Target, a nitrogen fixation protein from Rhodobacterales: MGSPEKGVPEVTSTGADRTCPSARCEPGATLLGVKGEDGRINHLRTAMPIDAHFVDTARQAGPPEQRMRFASRCATEGCSQWTGSRCGVIDRVLTHLGTMDLPVQNGLPACPIRATCRWFDQTGAAACHACTYVTTDNASAHI

Starting binder, a nanobody: QVQLQESGGGLVQAGGSLRLSCAASGNTSSVLVMGWYRQAPGKEREFVAAILDDGTARYADSVKGRFTISRDNAKNTVYLQMNSLKPEDTAVYYCASGTADYWGQGTQVTVSS

Backbone model:
Amino acid sequence: MGSPEKGVPEVTSTGADRTCPSARCEPGATLLGVKGEDGRINHLRTAMPIDAHFVDTARQAGPPEQRMRFASRCATEGCSQWTGSRCGVIDRVLTHLGTMDLPVQNGLPACPIRATCRWFDQTGAAACHACTYVTTDNASAHI
Amino acid sequence: QVQLQESGGGLVQAGGSLRLSCAASGNTSSVLVMGWYRQAPGKEREFVAAILDDGTARYADSVKGRFTISRDNAKNTVYLQMNSLKPEDTAVYYCASGTADYWGQGTQVTVSS
């Protein structure tokens, strides 16, 4: 009977099964949300797995990453945006948004993946406050 | 507030067709993603199909090729065309928003063998 995990830091940077909220529109990914008329991502109440037919159809209306947000498994070292210990994308997003005068938000948006989200695990509520302003295309490019 | 009203259910023989409608009224941001779900007696509610505001659709494997979801944005109405119906399609069908917690009251579909 030992519990050596007491005091484990809230943020883990290792390859635990985490979810990337900034995936491309590919079969096997999960739709997280859709851009509304206000330009912000509206999250689904329940994440929706997507298949090849969805992907083909979505691409017919232009790049889905410009108007939808997708999730997939965080590949850590397998991802070109992984810095060796953490996801570089959310760090750059927060840096960029920190130079902008964005509205203060009450509470966190509904999110079907928060419990396993790489961004939430790494940066907490700050990620969620930024998340609805970001599309997958913007997050993967530069911000 | 959004209200969702299903219609078009009924009794049909196996191999037949039905077309369900879901009229939405209220806040348009609540209808960015609309879906159909169904619940047979004694079973959990299950996903059938969903359609995004741009027409992109997703189907449960059990209905692919038989059901088609579509929408008429001018009428704020979503449709489910159900072809080649089977007895196992018998259920109460619900229209629901994917981005908010709004549900219709359901319409019964009964497929007799």
């Amino acid at each position: 009977m030992g519990s050596p995990e007491k005091g484990v830091p809230e943020v883990t940077s290792t390859g635990a099964d985490r979810t990337c909220p900034s995936a491309r529109c590919e079969p096997g990914a999960t739709l997280l949300g859709v851009k509304g008329e206000d330009g912000r991502i509206n999250h689904l109440r329940t994440a929706m797995p997507i298949d090849a037919h969805f992907v083909d159809t979505a691409r017919q209306a232009g790049p889905p990453e410009q108007r939808m947000r997708f999730a997939s498994r965080c590949a850590t070292e397998g991802c070109s945006q992984w810095t060796g210990s953490r996801c570089g994308v959310i760090d750059r997003v927060l840096t960029h948004l920190g130079t902008m005068d964005l509205p203060v938000q009450n509470g966190l948006p509904a999110c079907p993946i928060r419990a396993t989200c790489r961004w939430f695990d790494q940066t907490g509520a700050a990620a969620c406050h930024a998340c609805t302003y970001v599309t997958t295309d913007n997050a993967s490019a530069h911000i | 507030q959004v209200q969702l009203q299903e219609s078009g259910g009924g009794l049909v023989q196996a191999g037949g067709s039905l077309r369900l409608s879901c009229a939405a009224s209220g806040n348009t941001s609540s209808v960015l993603v609309m879906g159909w779900y169904r619940q047979a007696p004694g079973k959990e509610r299950e996903f059938v199909a969903a359609i995004l505001d741009d027409g992109t659709a997703r189907y449960a494997d059990s209905v692919k090729g038989r059901f088609t979801i579509s929408r008429d944005n001018a009428k704020n109405t979503v449709y489910l065309q159900m072809n080649s119906l089977k007895p196992e399609d018998t259920a109460v069908y619900y229209c629901a928003s994917g981005t908010a917690d709004y549900w219709g009251q359901g319409t019964q579909v009964t497929v007799s063998s």

The target site combines strand residues such as Val34, Asn42 and Met48, a loop carrying Leu44 and Arg45, and helical residues including Phe54, Thr57 and Arg67. The nanobody meets it mainly through its binding loops, CDR1, CDR2 and CDR3. Numbering runs sequentially along each chain, without an antibody scheme.

All structures and outcomes here are computed, and none has been confirmed by experiment. Each design mutates the incumbent, the best binder so far, and is compared with it.

## Design 1

Q: What does T99I in CDR3 do?

A: It comes out far behind in the prediction. Binder Thr99 rests against target Asn42 and Leu44, but with isoleucine no reliable bound arrangement emerges. The swap keeps a branched shape and removes a hydroxyl; the contacts do not explain so large a loss.

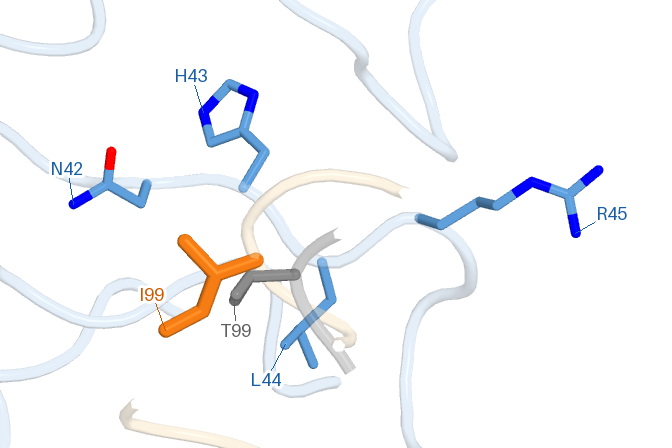
T99I near target Asn42 and Leu44, with the old side chain gray, the new one orange and target residues blue. Throughout, dashed lines are the polar contacts of just the one model drawn; the text follows the consensus of the predictions, so the two can differ.

## Design 2

Q: How does L32N/T56I/A100R, spanning all three loops, fare?

A: Predicted binding is much weaker. In the incumbent, Leu32 lies against target Gly36 and Asn42, Thr56 against target Phe54, Thr57 and Ala58, and Ala100 grazes target Arg45. The mutant has no dependable placement, and no single mutation can be blamed.

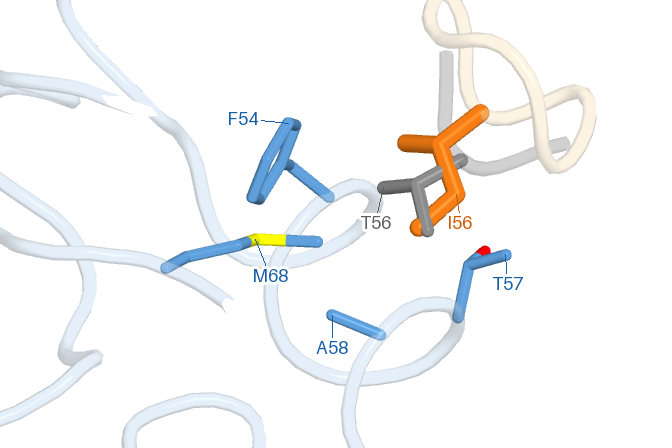
T56I beside target Phe54, Thr57 and Ala58.

## Design 3

Q: What follows from D54T in CDR2?

A: Computed binding goes down sharply. Binder Asp54 forms a salt bridge with target Arg67, whereas neutral threonine finds no lasting partner. The nanobody shifts, losing contacts with target Gly36 and Leu31, which suggests that the charge pair helps position it.

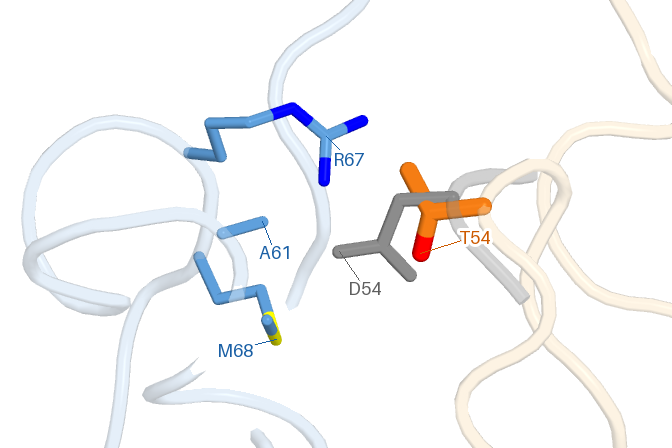
D54T with target Ala61, Arg67 and Met68.

## Design 4

Q: How does V33P/G98Y/A100E, in CDR1 and CDR3, compare?

A: It is a far poorer predicted binder. Binder Val33 touches target Val34 and Leu44, while proline keeps only Leu44. Tyr98 preserves glycine's backbone hydrogen bond with target Arg45 and adds packing on target Leu44 and Met48. Glu100, like alanine, only brushes Arg45. Neighboring contacts rearrange too, leaving the cause uncertain.

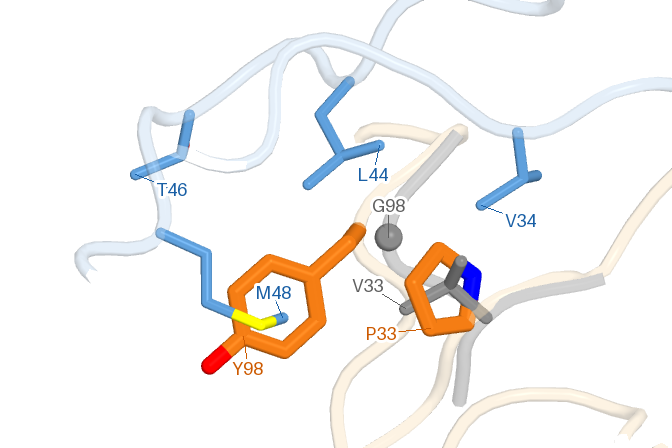
G98Y and V33P among target Val34, Leu44 and Met48.

## Design 5

Q: What happens with T28Y/G55P, in CDR1 and CDR2?

A: Predicted binding is weaker. Neither original residue holds a steady contact. Tyr28 now reaches target Glu37 and Pro55 skims target Thr57, but binder Thr56 loses its packing there. Rigid proline may distort CDR2, though its effect is not isolated.

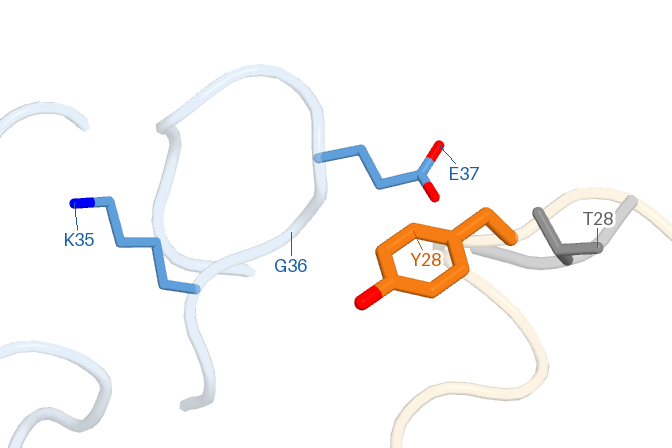
T28Y near target Lys35, Gly36 and Glu37.

## Design 6

Q: What is the effect of T99P/A100P in CDR3?

A: The design falls far behind in the prediction, with no credible complex. The original residues lie along target Asn42, Leu44 and Arg45. Consecutive prolines restrict the backbone and remove its amide hydrogens, plausibly spoiling the loop's fit.

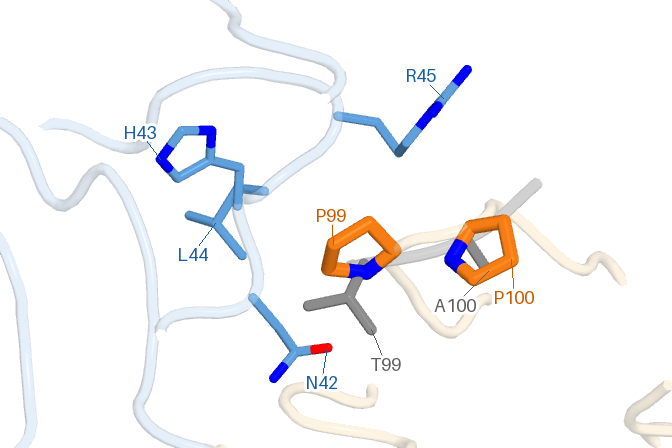
T99P/A100P laid onto the earlier design's pose, beside target Asn42, Leu44 and Arg45.

## Design 7

Q: Where does V33F in CDR1 leave the binder?

A: Computed binding goes down steeply, and no convincing pose remains. Binder Val33 nestles against target Val34 and Leu44. Phenylalanine is also hydrophobic, so its larger ring probably does not fit the space.

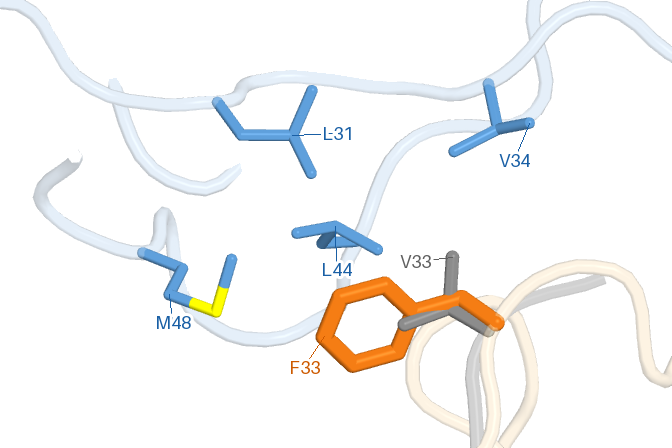
V33F with target Leu31, Val34, Leu44 and Met48.

## Design 8

Q: What does R58M in CDR2 do?

A: It comes out ahead in the prediction and becomes the incumbent. Binder Arg58 touches target Met48, hydrogen-bonds to the target Pro49 backbone and forms a salt bridge with target Asp51. Methionine gives up those polar bonds and packs against target Met48 and Phe54, while binder framework residue Phe47 also reaches Met48. This greasy patch seems to suit a flexible nonpolar chain better than a charge.

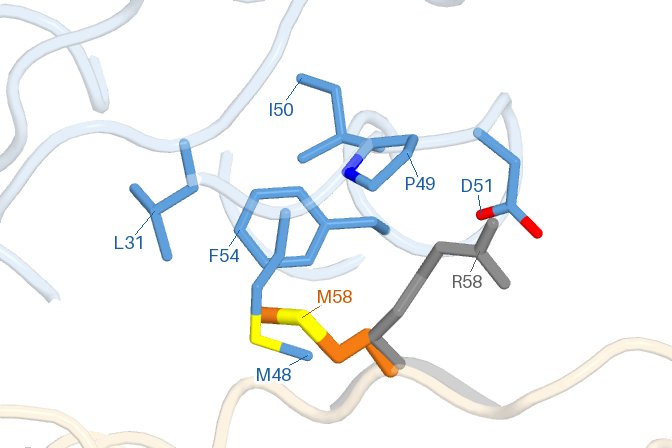
R58M beside target Met48, Pro49, Asp51 and Phe54.

## Design 9

Q: How does A57G in CDR2 fare?

A: Predicted binding is about the same, so the incumbent stays. Alanine and glycine both make only glancing contact with target Phe54, suggesting that the methyl group contributes little.

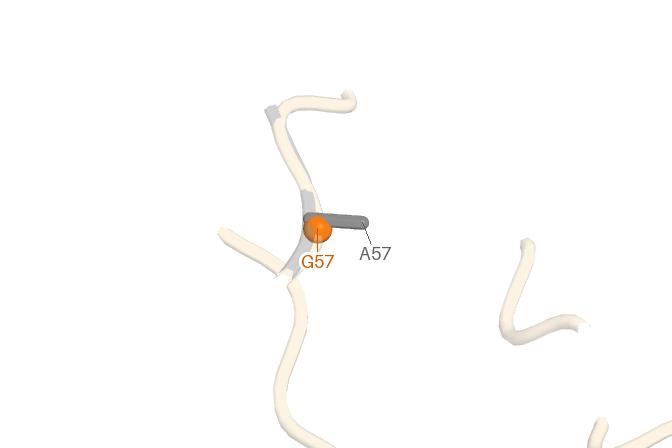
A57G, with no target residue close enough to be drawn.

## Design 10

Q: What follows from S97E in CDR3?

A: Computed binding holds level, and the mutation is not kept. The backbone of binder Ser97 hydrogen-bonds to target Arg45, but glutamate makes no persistent contact. Binder Ala100 also loses its bond to Arg45, and Thr99 trades target Leu44 for His43. The contacts do not show why this costs so little.

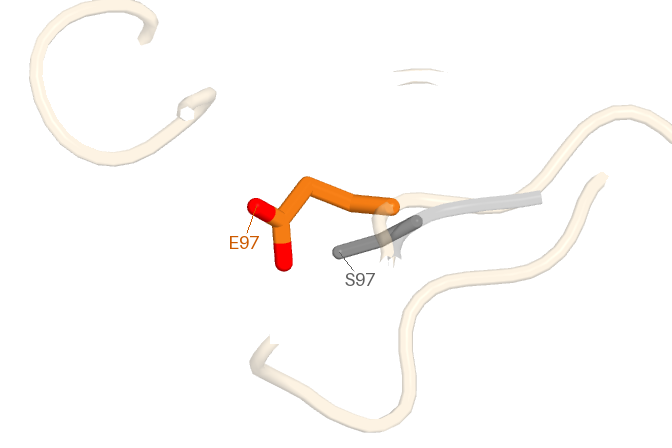
S97E, with no target residue near enough to appear.

## Design 11

Q: How does L32N/D54W/A100E, across the three loops, compare?

A: It is a much poorer predicted binder. Asn32 touches target Val34 instead of Gly36 and Asn42. Trp54 lies against target Arg67 and Met68 without aspartate's salt bridge, while Glu100 retains the backbone bond to target Arg45. Binder Leu52 loses target Val34 and Met68. Losing the charge pair may contribute, as with D54T, but the mutations cannot be separated.

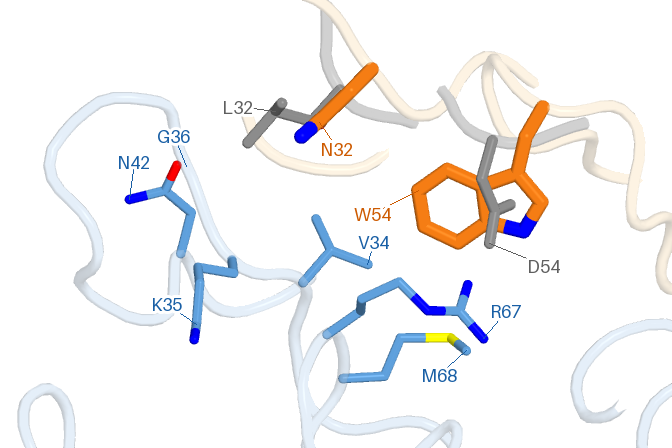
L32N and D54W with target Val34, Asn42, Arg67 and Met68.

## Design 12

Q: What happens with V33L/T99Q, in CDR1 and CDR3?

A: Predicted binding is far weaker, and the nanobody finds no trustworthy placement. Binder Val33 and Thr99 both pack against target Leu44, and both replacements are longer. Crowding is plausible, though either mutation could be responsible.

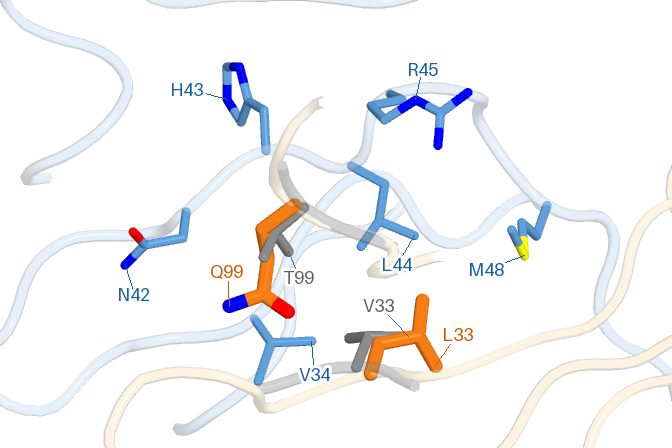
T99Q and V33L around target Val34, Asn42 and Leu44.

## Design 13

Q: What is the effect of T56V/T99I, in CDR2 and CDR3?

A: Computed binding goes up, making this the incumbent. Val56 keeps threonine's contacts with target Phe54, Thr57 and Ala58, and Ile99 still meets target Asn42 and Leu44. Replacing hydroxyls with hydrocarbon may suit these largely nonpolar surfaces. Yet T99I alone fared badly in the starting binder, so its effect appears to depend on context, now including Met58 and Val56.

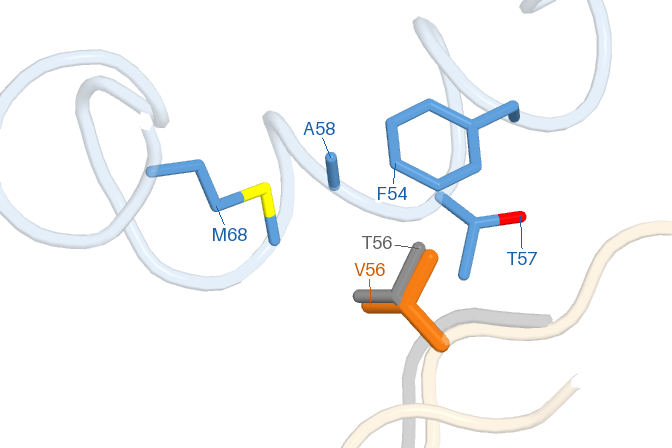
T56V against target Phe54, Thr57 and Ala58.

## Design 14

Q: Where does I99L in CDR3 leave the binder?

A: It comes out behind in the prediction. Leucine touches target Asn42 and Leu44 just as isoleucine does, while binder Leu32 moves from target Gly36 to Val34. The two isomers branch differently, so in this background shape seems to matter.

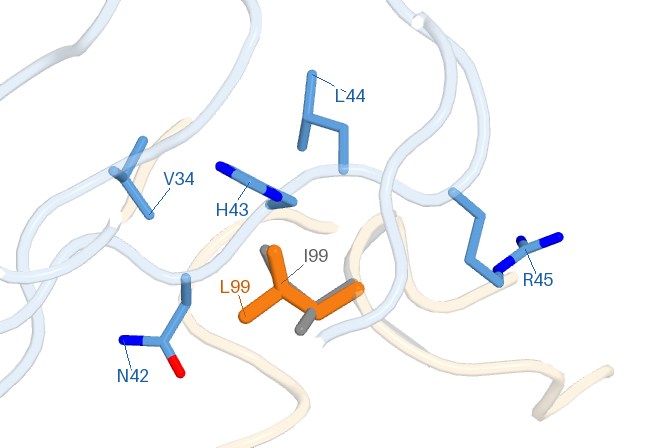
I99L near target Val34, Asn42 and Leu44.

## Design 15

Q: What does S29R in CDR1 do?

A: Predicted binding is essentially unchanged, and the incumbent stands. Both serine and arginine hydrogen-bond to target Asn42. Arginine also packs against it, with no evident benefit.

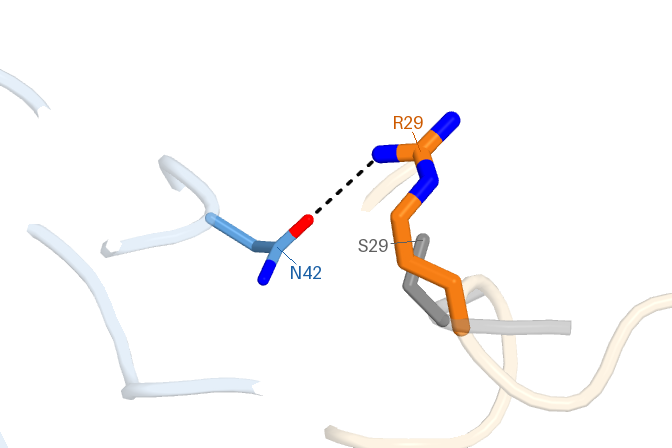
S29R beside target Asn42.

## Design 16

Q: How does S29T/L32H/V56R, in CDR1 and CDR2, fare?

A: Computed binding goes down heavily, with no reliable complex. Binder Ser29 and Leu32 normally meet target Asn42, and Val56 sits against target Phe54. Histidine makes a hydrophobic contact more polar, and arginine brings bulk and positive charge near target Arg67. Either could hurt, but neither is tested alone.

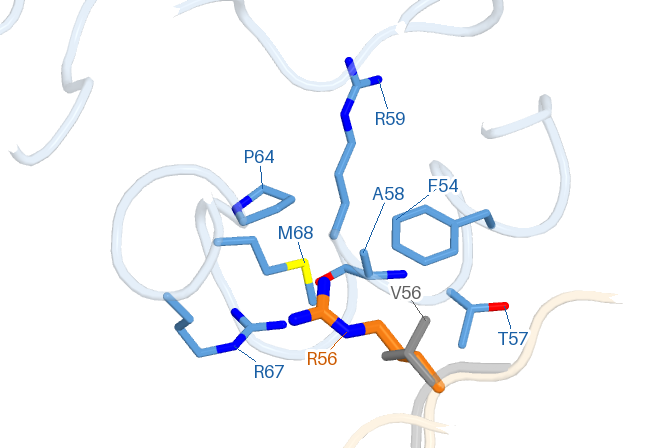
V56R laid onto the earlier design's pose, near target Phe54, Thr57, Ala58 and Arg67.

## Design 17

Q: What follows from V56E/A96D, in CDR2 and CDR3?

A: Predicted binding is much weaker. Glu56 abandons valine's helix packing for a salt bridge with target Arg67. Asp96, where alanine just grazes target Arg45, touches target Met48 and pairs with target Lys6. The nanobody shifts, and binder Leu52 loses target Leu31, Val34 and Met68. The new charge pairs apparently cannot replace that hydrophobic packing.

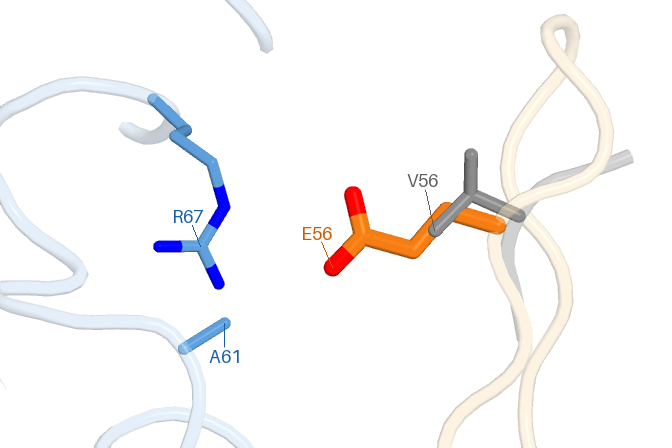
V56E with target Ala61 and Arg67, the old binder laid onto the new pose.

## Design 18

Q: How does D54E/A57P/G98L, in CDR2 and CDR3, compare?

A: It is a better predicted binder and becomes the incumbent. Glu54 keeps the salt bridge with target Arg67 and adds packing against Arg67 and Met68. Pro57 lightly touches target His53 and Thr57 as well as Phe54. Leu98 retains the backbone bond with target Arg45 and covers target Leu44 and Met48, although binder Val33 and Ala50 lose their respective contacts with them. Adding packing while preserving polar bonds may explain the gain, but no mutation earns individual credit.

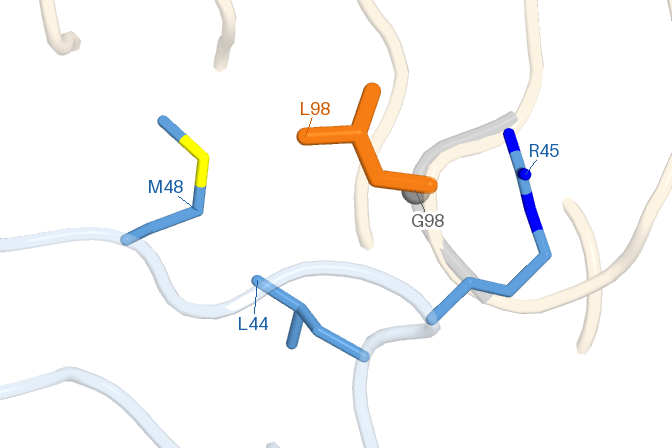
G98L against target Leu44, Arg45 and Met48.

## What the predictions favor

The best design overall carries D54E/T56V/A57P/R58M/G98L/T99I. Its predicted binding is far stronger than the starting binder's, and its interface is modelled with confidence.

Final sequence: QVQLQESGGGLVQAGGSLRLSCAASGNTSSVLVMGWYRQAPGKEREFVAAILDEGVPMYADSVKGRFTISRDNAKNTVYLQMNSLKPEDTAVYYCASLIADYWGQGTQVTVSS

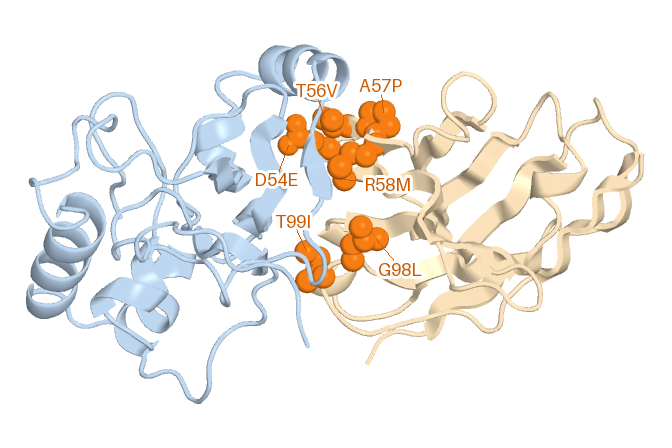
The whole final complex, with the target pale blue, the binder pale orange and side chains that differ from the start as orange spheres.

The predictions favor well-fitted hydrophobic side chains over the target's Val34, Leu44, Met48, Phe54 and Met68. On the binder, that means Leu32 and compact Val33 in CDR1; Leu52, Val56 and Met58 in CDR2; and Leu98 and Ile99 in CDR3. Support for Met58 is direct, whereas Val56, Leu98 and Ile99 gain only in combinations.

Polar contacts surround this packing. Binder position 54 appears to need an acidic side chain for target Arg67. The CDR3 backbone and binder Asp101 engage target Arg45, and framework Lys64 pairs with target Asp51. Binder positions 29, 57 and 97 tolerate some change.

The predictions argue against an aromatic ring at binder position 33, removing the charge at 54, leucine in place of Ile99, and paired prolines at 99 and 100. Polar replacements at 32 and charges at 56 also look unfavorable, though they appear only alongside other mutations.